# Minibinder variants against the HopJ type III effector protein

The target was the HopJ type III effector protein from Pseudomonadota.

Target sequence: MIDKLVLSALLAKLDNKSIDFQGVLQTIAQYYDYQPVAFANGLAHSKAGENEASAKILAFAQANHLNQTDTLKLFAEHYDAVKATPRGDDHPNIRNFMFYGWQGFLMAKSALTLKT

Starting binder sequence: NKELKKLLKKAKKLHKKMMKIQMAHDRLKRIREALENGEPPNDEVQEDEAEYAGLTEEELEKKMKKVYKQIDKVAKKVKKVTRKIFAEEAAQQ

This is the structural model for those sequences.
Amino acid sequence: MIDKLVLSALLAKLDNKSIDFQGVLQTIAQYYDYQPVAFANGLAHSKAGENEASAKILAFAQANHLNQTDTLKLFAEHYDAVKATPRGDDHPNIRNFMFYGWQGFLMAKSALTLKT
Amino acid sequence: NKELKKLLKKAKKLHKKMMKIQMAHDRLKRIREALENGEPPNDEVQEDEAEYAGLTEEELEKKMKKVYKQIDKVAKKVKKVTRKIFAEEAAQQ
């Protein structure tokens, strides 16, 4: 789990739109090493190496004990796009997590290892 | 995996059904809100609203609860099967 002040600052930047999705991924990469793993997100099943951005976001949120709402914020402008298009079918990983939440999430092992 | 494919197909069907019910319910909510504001309602039925357009708000709400329980039941089965698949894959490594 990263420093709570770092996490709070990240969420504040997401709330005020001062960080984009690449910035979130860069923040995760600053504190964690990534390894590909298999995972389920709702009804979507990913092999190791598939949907890597979603694997990073969901593993980061789980490691830092974020609720469903705060986890969705980590998708930044892509979550905003999904909210604006409730009838759309793009960004299926975001839409799956919106519908199924943490109950639909299963990762074989964490995709993220905290840097020491 | 044949069991997982059957469960996913069933879950996708239920999810599509839920979305259609939600769209029909949202249409009735918009109509009611327009009338409460003293505005003329738009009574048009869009394609994704049509299948359940003949039901009342109460009937749609009951149907949403019923379908949600079915989705939850199937999703729990999907998770159990997925957990077994992940365990089998780990044992092969």
């Amino acid at each position: 789990m990263i420093d709570k002040l770092v996490l709070s600052a990240l969420l504040a930047k997401l709330d005020n739109k001062s960080i984009d999705f690449q910035g979130v991924l860069q923040t995760i990469a600053q504190y964690y090493d990534y390894q590909p793993v298999a995972f389920a997100n709702g009804l979507a099943h990913s092999k190791a190496g598939e949907n890597e951005a979603s694997a990073k976001i969901l593993a980061f949120a789980q490691a830092n004990h974020l609720n469903q709402t705060d986890t969705l914020k980590l998708f930044a402008e892509h979550y905003d796009a999904v909210k604006a298009t409730p009838r759309g079918d793009d960004h299926p990983n975001i839409r799956n997590f919106m519908f199924y939440g943490w109950q639909g999430f299963l990762m074989a092992k964490s995709a993220l290892t905290l840097k020491t | 995996n044949k069991e997982l494919k059957k469960l996913l197909k069933k879950a996708k069907k239920l999810h599509k059904k839920m979305m259609k019910i939600q769209m029909a319910h949202d249409r009735l909510k918009r109509i009611r809100e327009a009338l409460e504001n003293g505005e003329p309602p738009n009574d048009e039925v869009q394609e994704d609203e049509a299948e359940y357009a003949g039901l009342t708000e109460e009937e749609l709400e009951k149907k949403m609860k019923k379908v949600y329980k079915q989705i939850d039941k199937v999703a729990k089965k999907v998770k159990k099967v997925t957990r077994k698949i992940f365990a089998e894959e780990a044992a092969q490594q």

All structures, and the effect of every sequence change, were inferred from computational predictions rather than measured.

## Contacts with target L106 and R87

Round 1 made the change R83K in helix 2 of the binder, where the arginine lay against target L106. In terms of predicted binding, R83K made the binder inferior to the parent sequence, meaning the best design so far, and it was dropped. The variant could not be placed on the target with confidence. Lysine keeps the positive charge, so the longer reach or flat guanidinium group of arginine may have mattered.

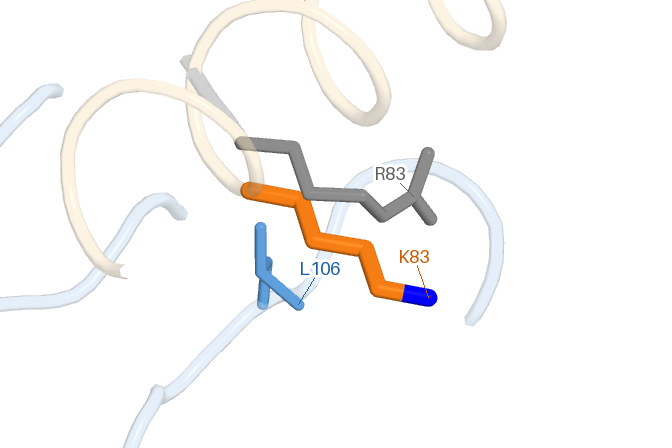
R83K beside target L106, with the old side chain in gray, the new one in orange and the target in blue. Each close-up shows one of several predicted models, with close polar atoms joined by dashes; only those that persist from model to model count as bonds in the text.

Round 2 tested D48E in the binder's loop, where the aspartate rested against target R87 and formed a salt bridge with it. The D48E variant was predicted to bind worse, so D48 stayed. No reliable binding arrangement emerged. Since the charge was unchanged, the extra methylene may have put the carboxylate in a poorer position for pairing.

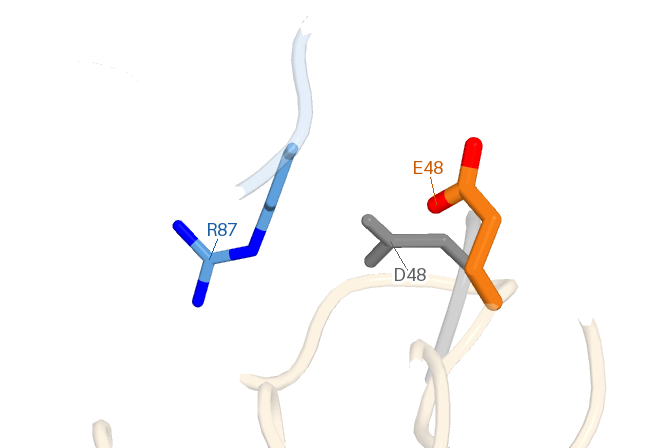
D48E beside target R87.

## The helix faces at target F99 and H45

Round 3 introduced H15L in helix 1, replacing a histidine that contacted target F99. The binder bearing H15L was expected to stick less well than the parent sequence and was set aside. Its position on the target was uncertain. Leucine usually suits an aromatic neighbor, which suggested that the ring shape or polar nitrogens of histidine offered something beyond nonpolar contact.

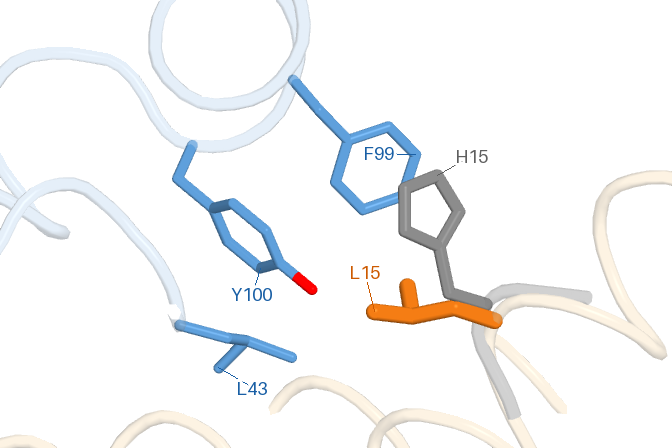
H15L laid onto the earlier design's pose, with target L43, F99 and Y100.

Round 4 replaced the same histidine next to target F99 with a larger ring, H15W. This change decreased predicted affinity, and H15 was retained. Again there was no trustworthy model of the complex. Aromatic character alone was apparently insufficient, and the site may prefer a small, polar ring.

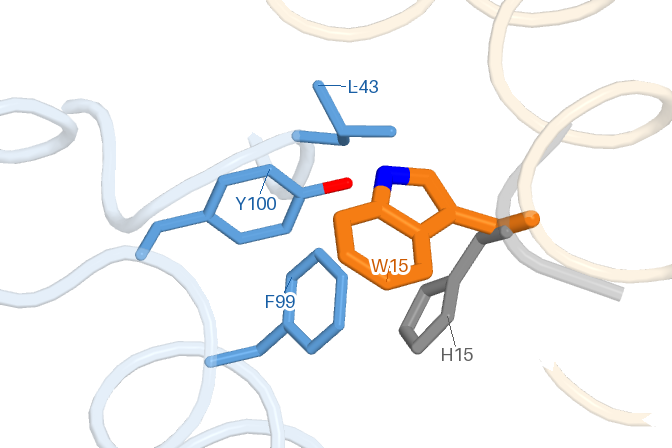
H15W laid onto the earlier design's pose, with target L43, F99 and Y100.

Round 5 made L4F near the start of helix 1, where the leucine leaned on target H45. With L4F included, the binder was predicted to underperform the parent sequence, and the change was discarded. New contacts could not be assigned reliably, but a rigid phenyl ring may have fitted poorly in the space leucine occupied.

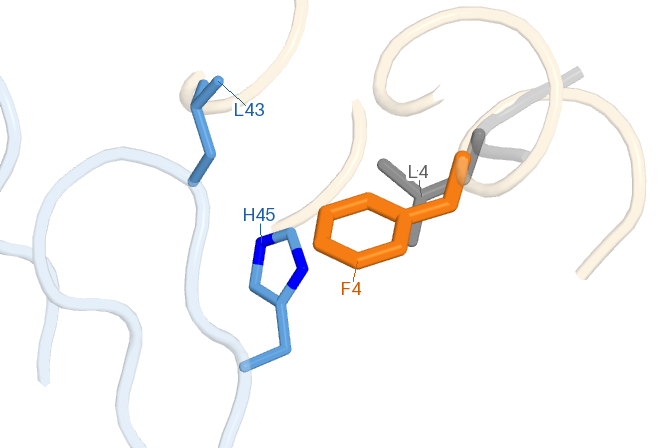
L4F superimposed on the earlier design's pose, with target L43 and H45.

Round 6 shortened the same leucine facing target H45, giving L4A. This was likely a setback for predicted binding, so L4 remained. The variant had no well-defined placement. Alanine was probably too short to reach the target histidine, and the two substitutions together pointed to a medium-sized side chain.

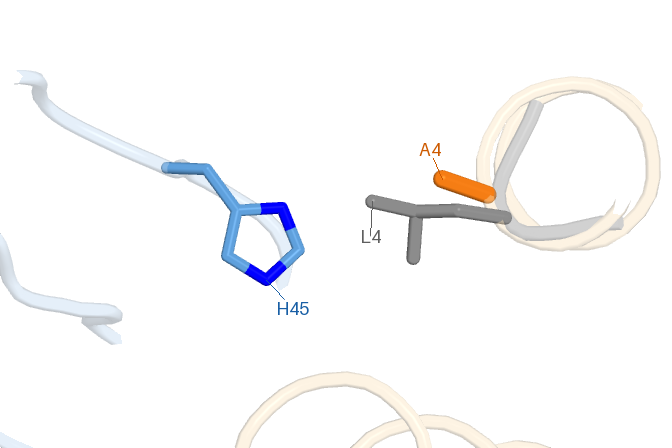
L4A superimposed on the earlier design's pose, with target H45.

Round 7 placed V78P in helix 2, where the valine only grazed target H45. In modelled binding, V78P left the binder inferior to the parent sequence, and it was rejected. No dependable complex was obtained. Proline lacks a backbone amide hydrogen and tends to kink helices, so distortion of helix 2 seemed a likelier cause than loss of a marginal contact.

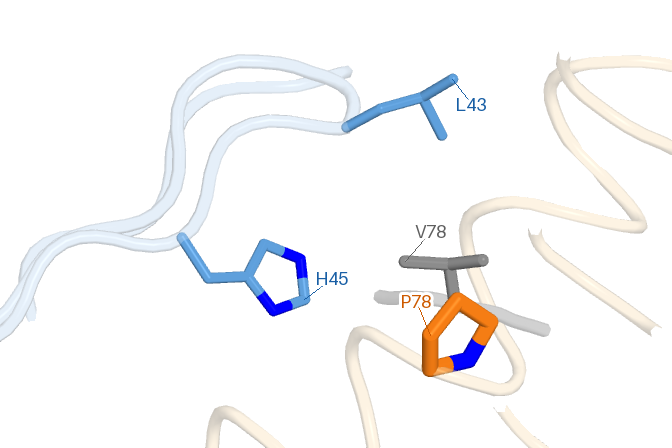
V78P near target L43 and H45.

## The target's P86–R87 loop and L43–H45 patch

Round 8 tested M23F in helix 1, where the methionine lay against target R87. The M23F variant was predicted to bind far better and became the parent sequence. F23 contacted both P86 and R87 of the target. Elsewhere, binder H15 gained a hydrogen bond to target Y100 and binder K79 gained one to the backbone of target W102, while binder A11 lost contact with target L43. An aromatic face can stack on both proline and arginine, and may have anchored this end of the interface more firmly.

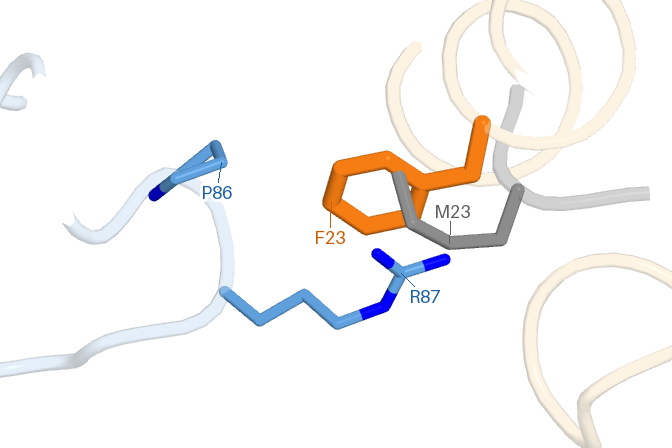
M23F beside target P86 and R87.

Round 9 made L8V in helix 1, at a leucine that touched target L43. The binder bearing L8V was expected to stick about as well as the parent sequence, which kept L8. The shorter valine only brushed L43, but binder A11 regained contact with that residue, and binder H15 lost its hydrogen bond to target Y100. Neighboring packing may have compensated for the smaller side chain.

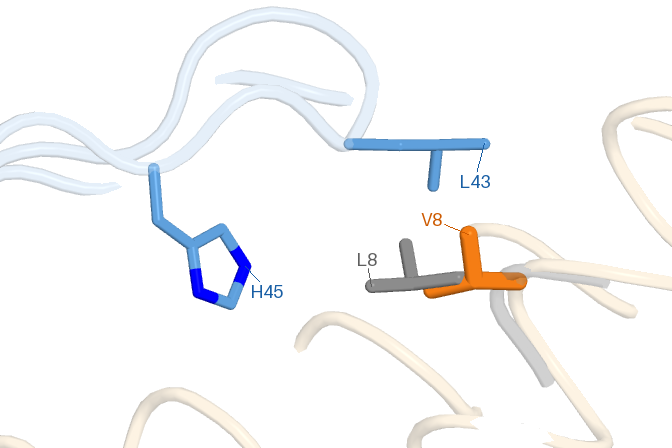
L8V near target L43 and H45.

Round 10 introduced T82L in helix 2, where the threonine then rested on target L106. The change left predicted affinity essentially unaltered and was not adopted. L82 contacted target H45 instead, while binder K79 gained packing against target Q103 and binder F86 lost contact with target A38. These exchanges plausibly cancelled out.

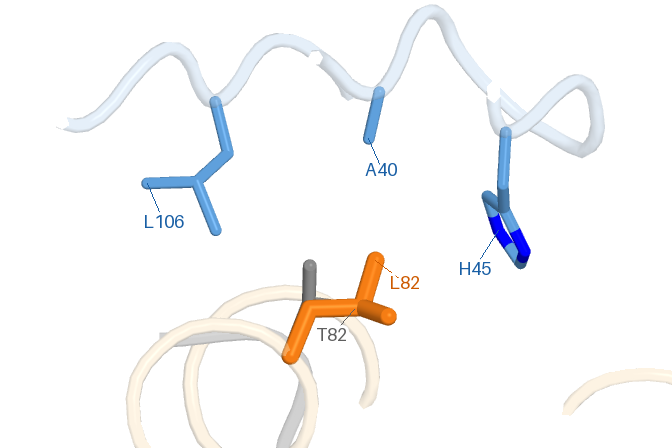
T82L among target A40, H45 and L106.

Round 11 tried T82M at the same threonine beside target L106. With T82M included, the binder was predicted to track the parent sequence closely, and T82 stayed. Methionine also switched to target H45, and the hydrogen bond from binder H15 to target Y100 disappeared. Both larger nonpolar residues appeared to trade one partner for another without net benefit.

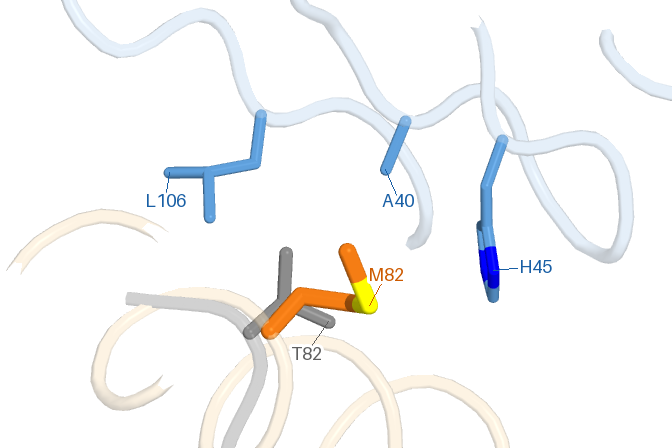
T82M among target A40, H45 and L106.

## The target's F99–L106 surface and its neighbors

Round 12 made A75L in helix 2, where the alanine scarcely reached target Q103. A75L was likely a large improvement in predicted binding and was carried forward. L75 nestled against target Y100, Q103 and G104. Binder A11 regained contact with target L43, binder K79 moved its hydrogen bond from the backbone of target W102 to that of Q103, and binder K76 lost contact with Q103. Leucine probably filled space that alanine had left empty, helped by the absence of a side chain on G104.

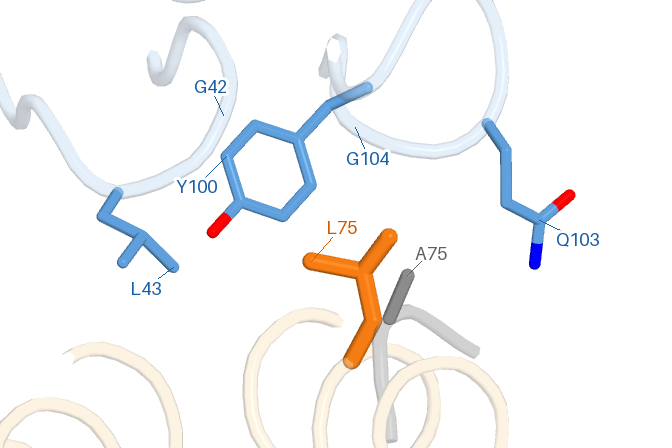
A75L with target G42, L43, Y100, Q103 and G104.

Round 13 tested K79R in helix 2, where the lysine donated a hydrogen bond to the backbone of target Q103. In computed binding, K79R put the binder on par with the parent sequence, and it was not kept. Arginine preserved that bond, added one to the backbone of target F105 and lay against target L106. The contacts did not explain why no gain followed.

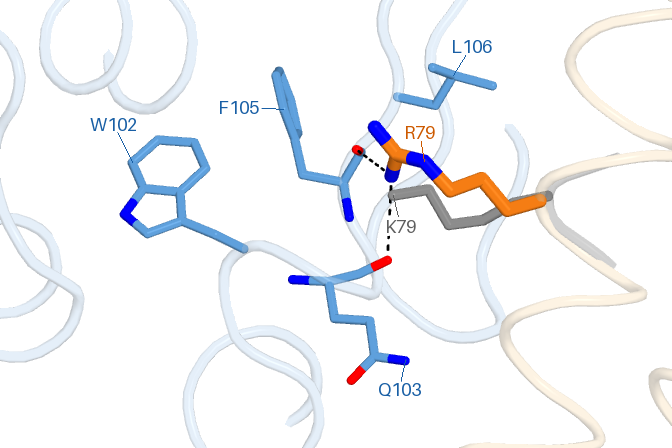
K79R with target W102, Q103, F105 and L106.

Round 14 introduced A11L in helix 1, at an alanine touching target L43. The A11L variant was predicted to bind better and became the parent sequence. L11 reached target Y100 as well as L43, and binder H15 also gained contact with L43. By bridging the two target side chains, leucine presumably extended the nonpolar cluster that binder L75 had joined at Y100.

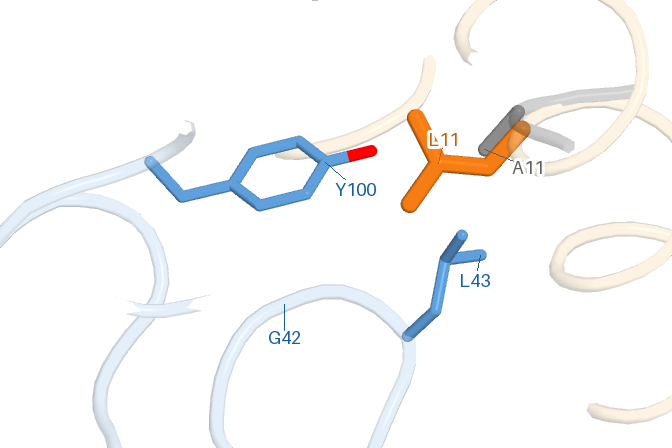
A11L with target G42, L43 and Y100.

Round 15 returned to the binder leucine lying on target H45, with L4M. The binder bearing L4M was expected to hold the target as well as the parent sequence, which retained L4. Methionine maintained the H45 contact, although binder T82 lost its own contact with that residue. A flexible chain of roughly leucine's size seemed acceptable here, though phenylalanine and alanine had been tested on an earlier parent sequence.

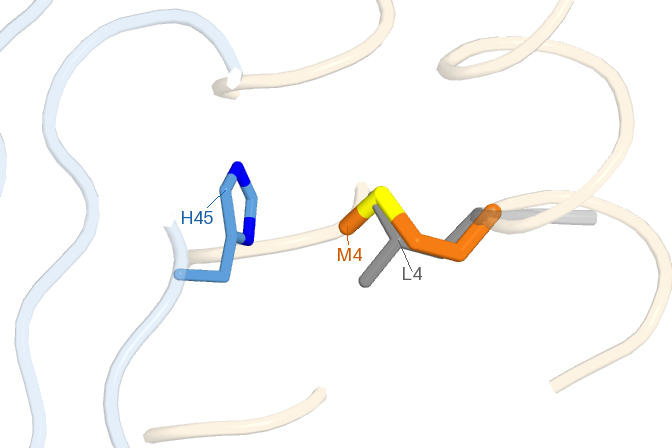
L4M beside target H45.

Round 16 made K79Q, replacing the lysine hydrogen-bonded to the backbone of target Q103. The change did not appreciably alter predicted affinity, so K79 remained. Glutamine bonded to the backbones of target Q103 and F105 and touched G104 and L106. The similar results for lysine, arginine and glutamine suggested that a long hydrogen-bond donor sufficed, with or without a charge.

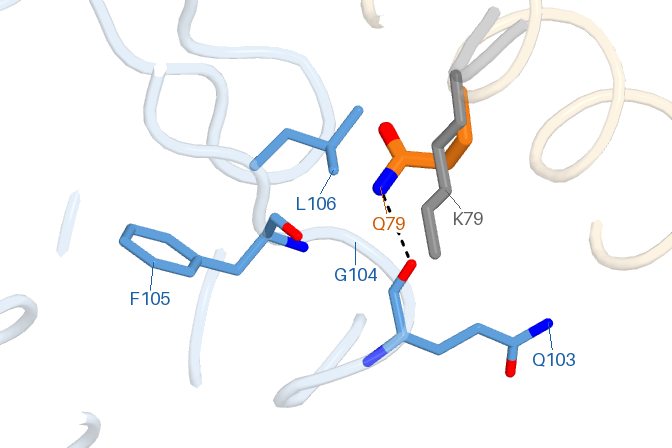
K79Q with target Q103, G104, F105 and L106.

Round 17 tested L75Y at the binder leucine seated against target Y100, Q103 and G104. With L75Y included, the binder was predicted to underperform the parent sequence, and L75 was kept. Tyrosine formed hydrogen bonds to the backbones of target G42 and G104 and packed against G42, Y100 and G104, but no longer against Q103. The site may have had room for more than alanine while fitting a bulky, polar-tipped ring less well than leucine.

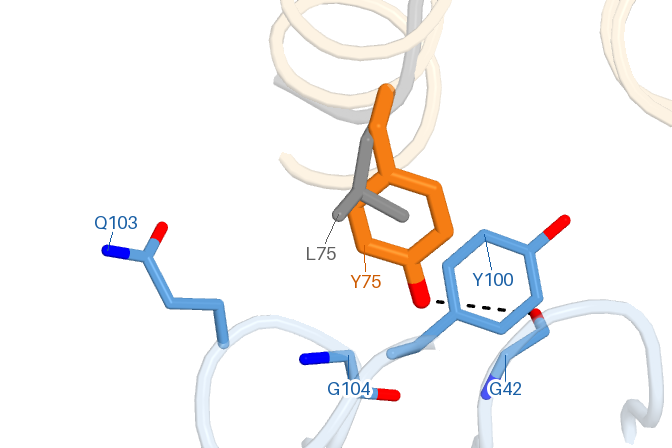
L75Y with target G42, Y100, Q103 and G104.

Round 18 introduced M19K in helix 1, where the methionine contacted target F99. M19K was likely a wash for predicted binding and was not carried forward. Lysine still lay against F99, probably because its hydrocarbon stem could stand in for methionine while its charged tip stayed in solvent.

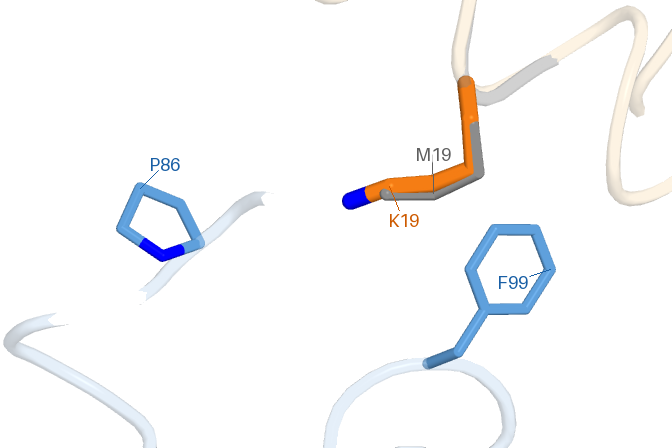
M19K near target P86 and F99.

## The whole interface

The best design combined M23F, A75L and A11L. It was predicted to bind far better than the starting sequence, and its interface was modelled with confidence.

Final binder sequence: NKELKKLLKKLKKLHKKMMKIQFAHDRLKRIREALENGEPPNDEVQEDEAEYAGLTEEELEKKMKKVYKQIDKVLKKVKKVTRKIFAEEAAQQ

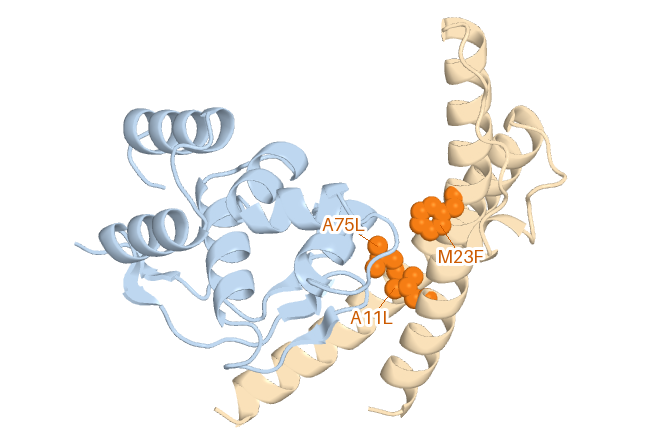
The final complex, with the target in pale blue, the binder in pale orange and the side chains that differ from the start as orange spheres.

Overall, the predictions favored well-fitted nonpolar side chains at two sites. Leucines at binder positions 11 and 75 together covered target L43, Y100, Q103 and G104, and phenylalanine at position 23 covered target P86 and R87. Around these, the predictions preferred histidine at binder position 15, next to target F99 and hydrogen-bonded to Y100, aspartate at 48 paired with target R87, arginine at 83 against target L106, and a medium-sized nonpolar residue at 4 against target H45. Binder E49, I71 and F86 also contacted the target but were not varied.

Other binder positions were more tolerant. Position 8 accepted leucine or valine, 19 methionine or lysine, 79 each long hydrogen-bond donor tried, and 82 threonine, leucine or methionine. The predictions argued against proline at 78 within helix 2, tyrosine at 75, alanine or phenylalanine at 4, leucine or tryptophan at 15, and even the charge-preserving changes D48E and R83K. They rewarded filling space beside the target's nonpolar surfaces, whereas extra hydrogen bonds to its backbone did not by themselves improve predicted binding.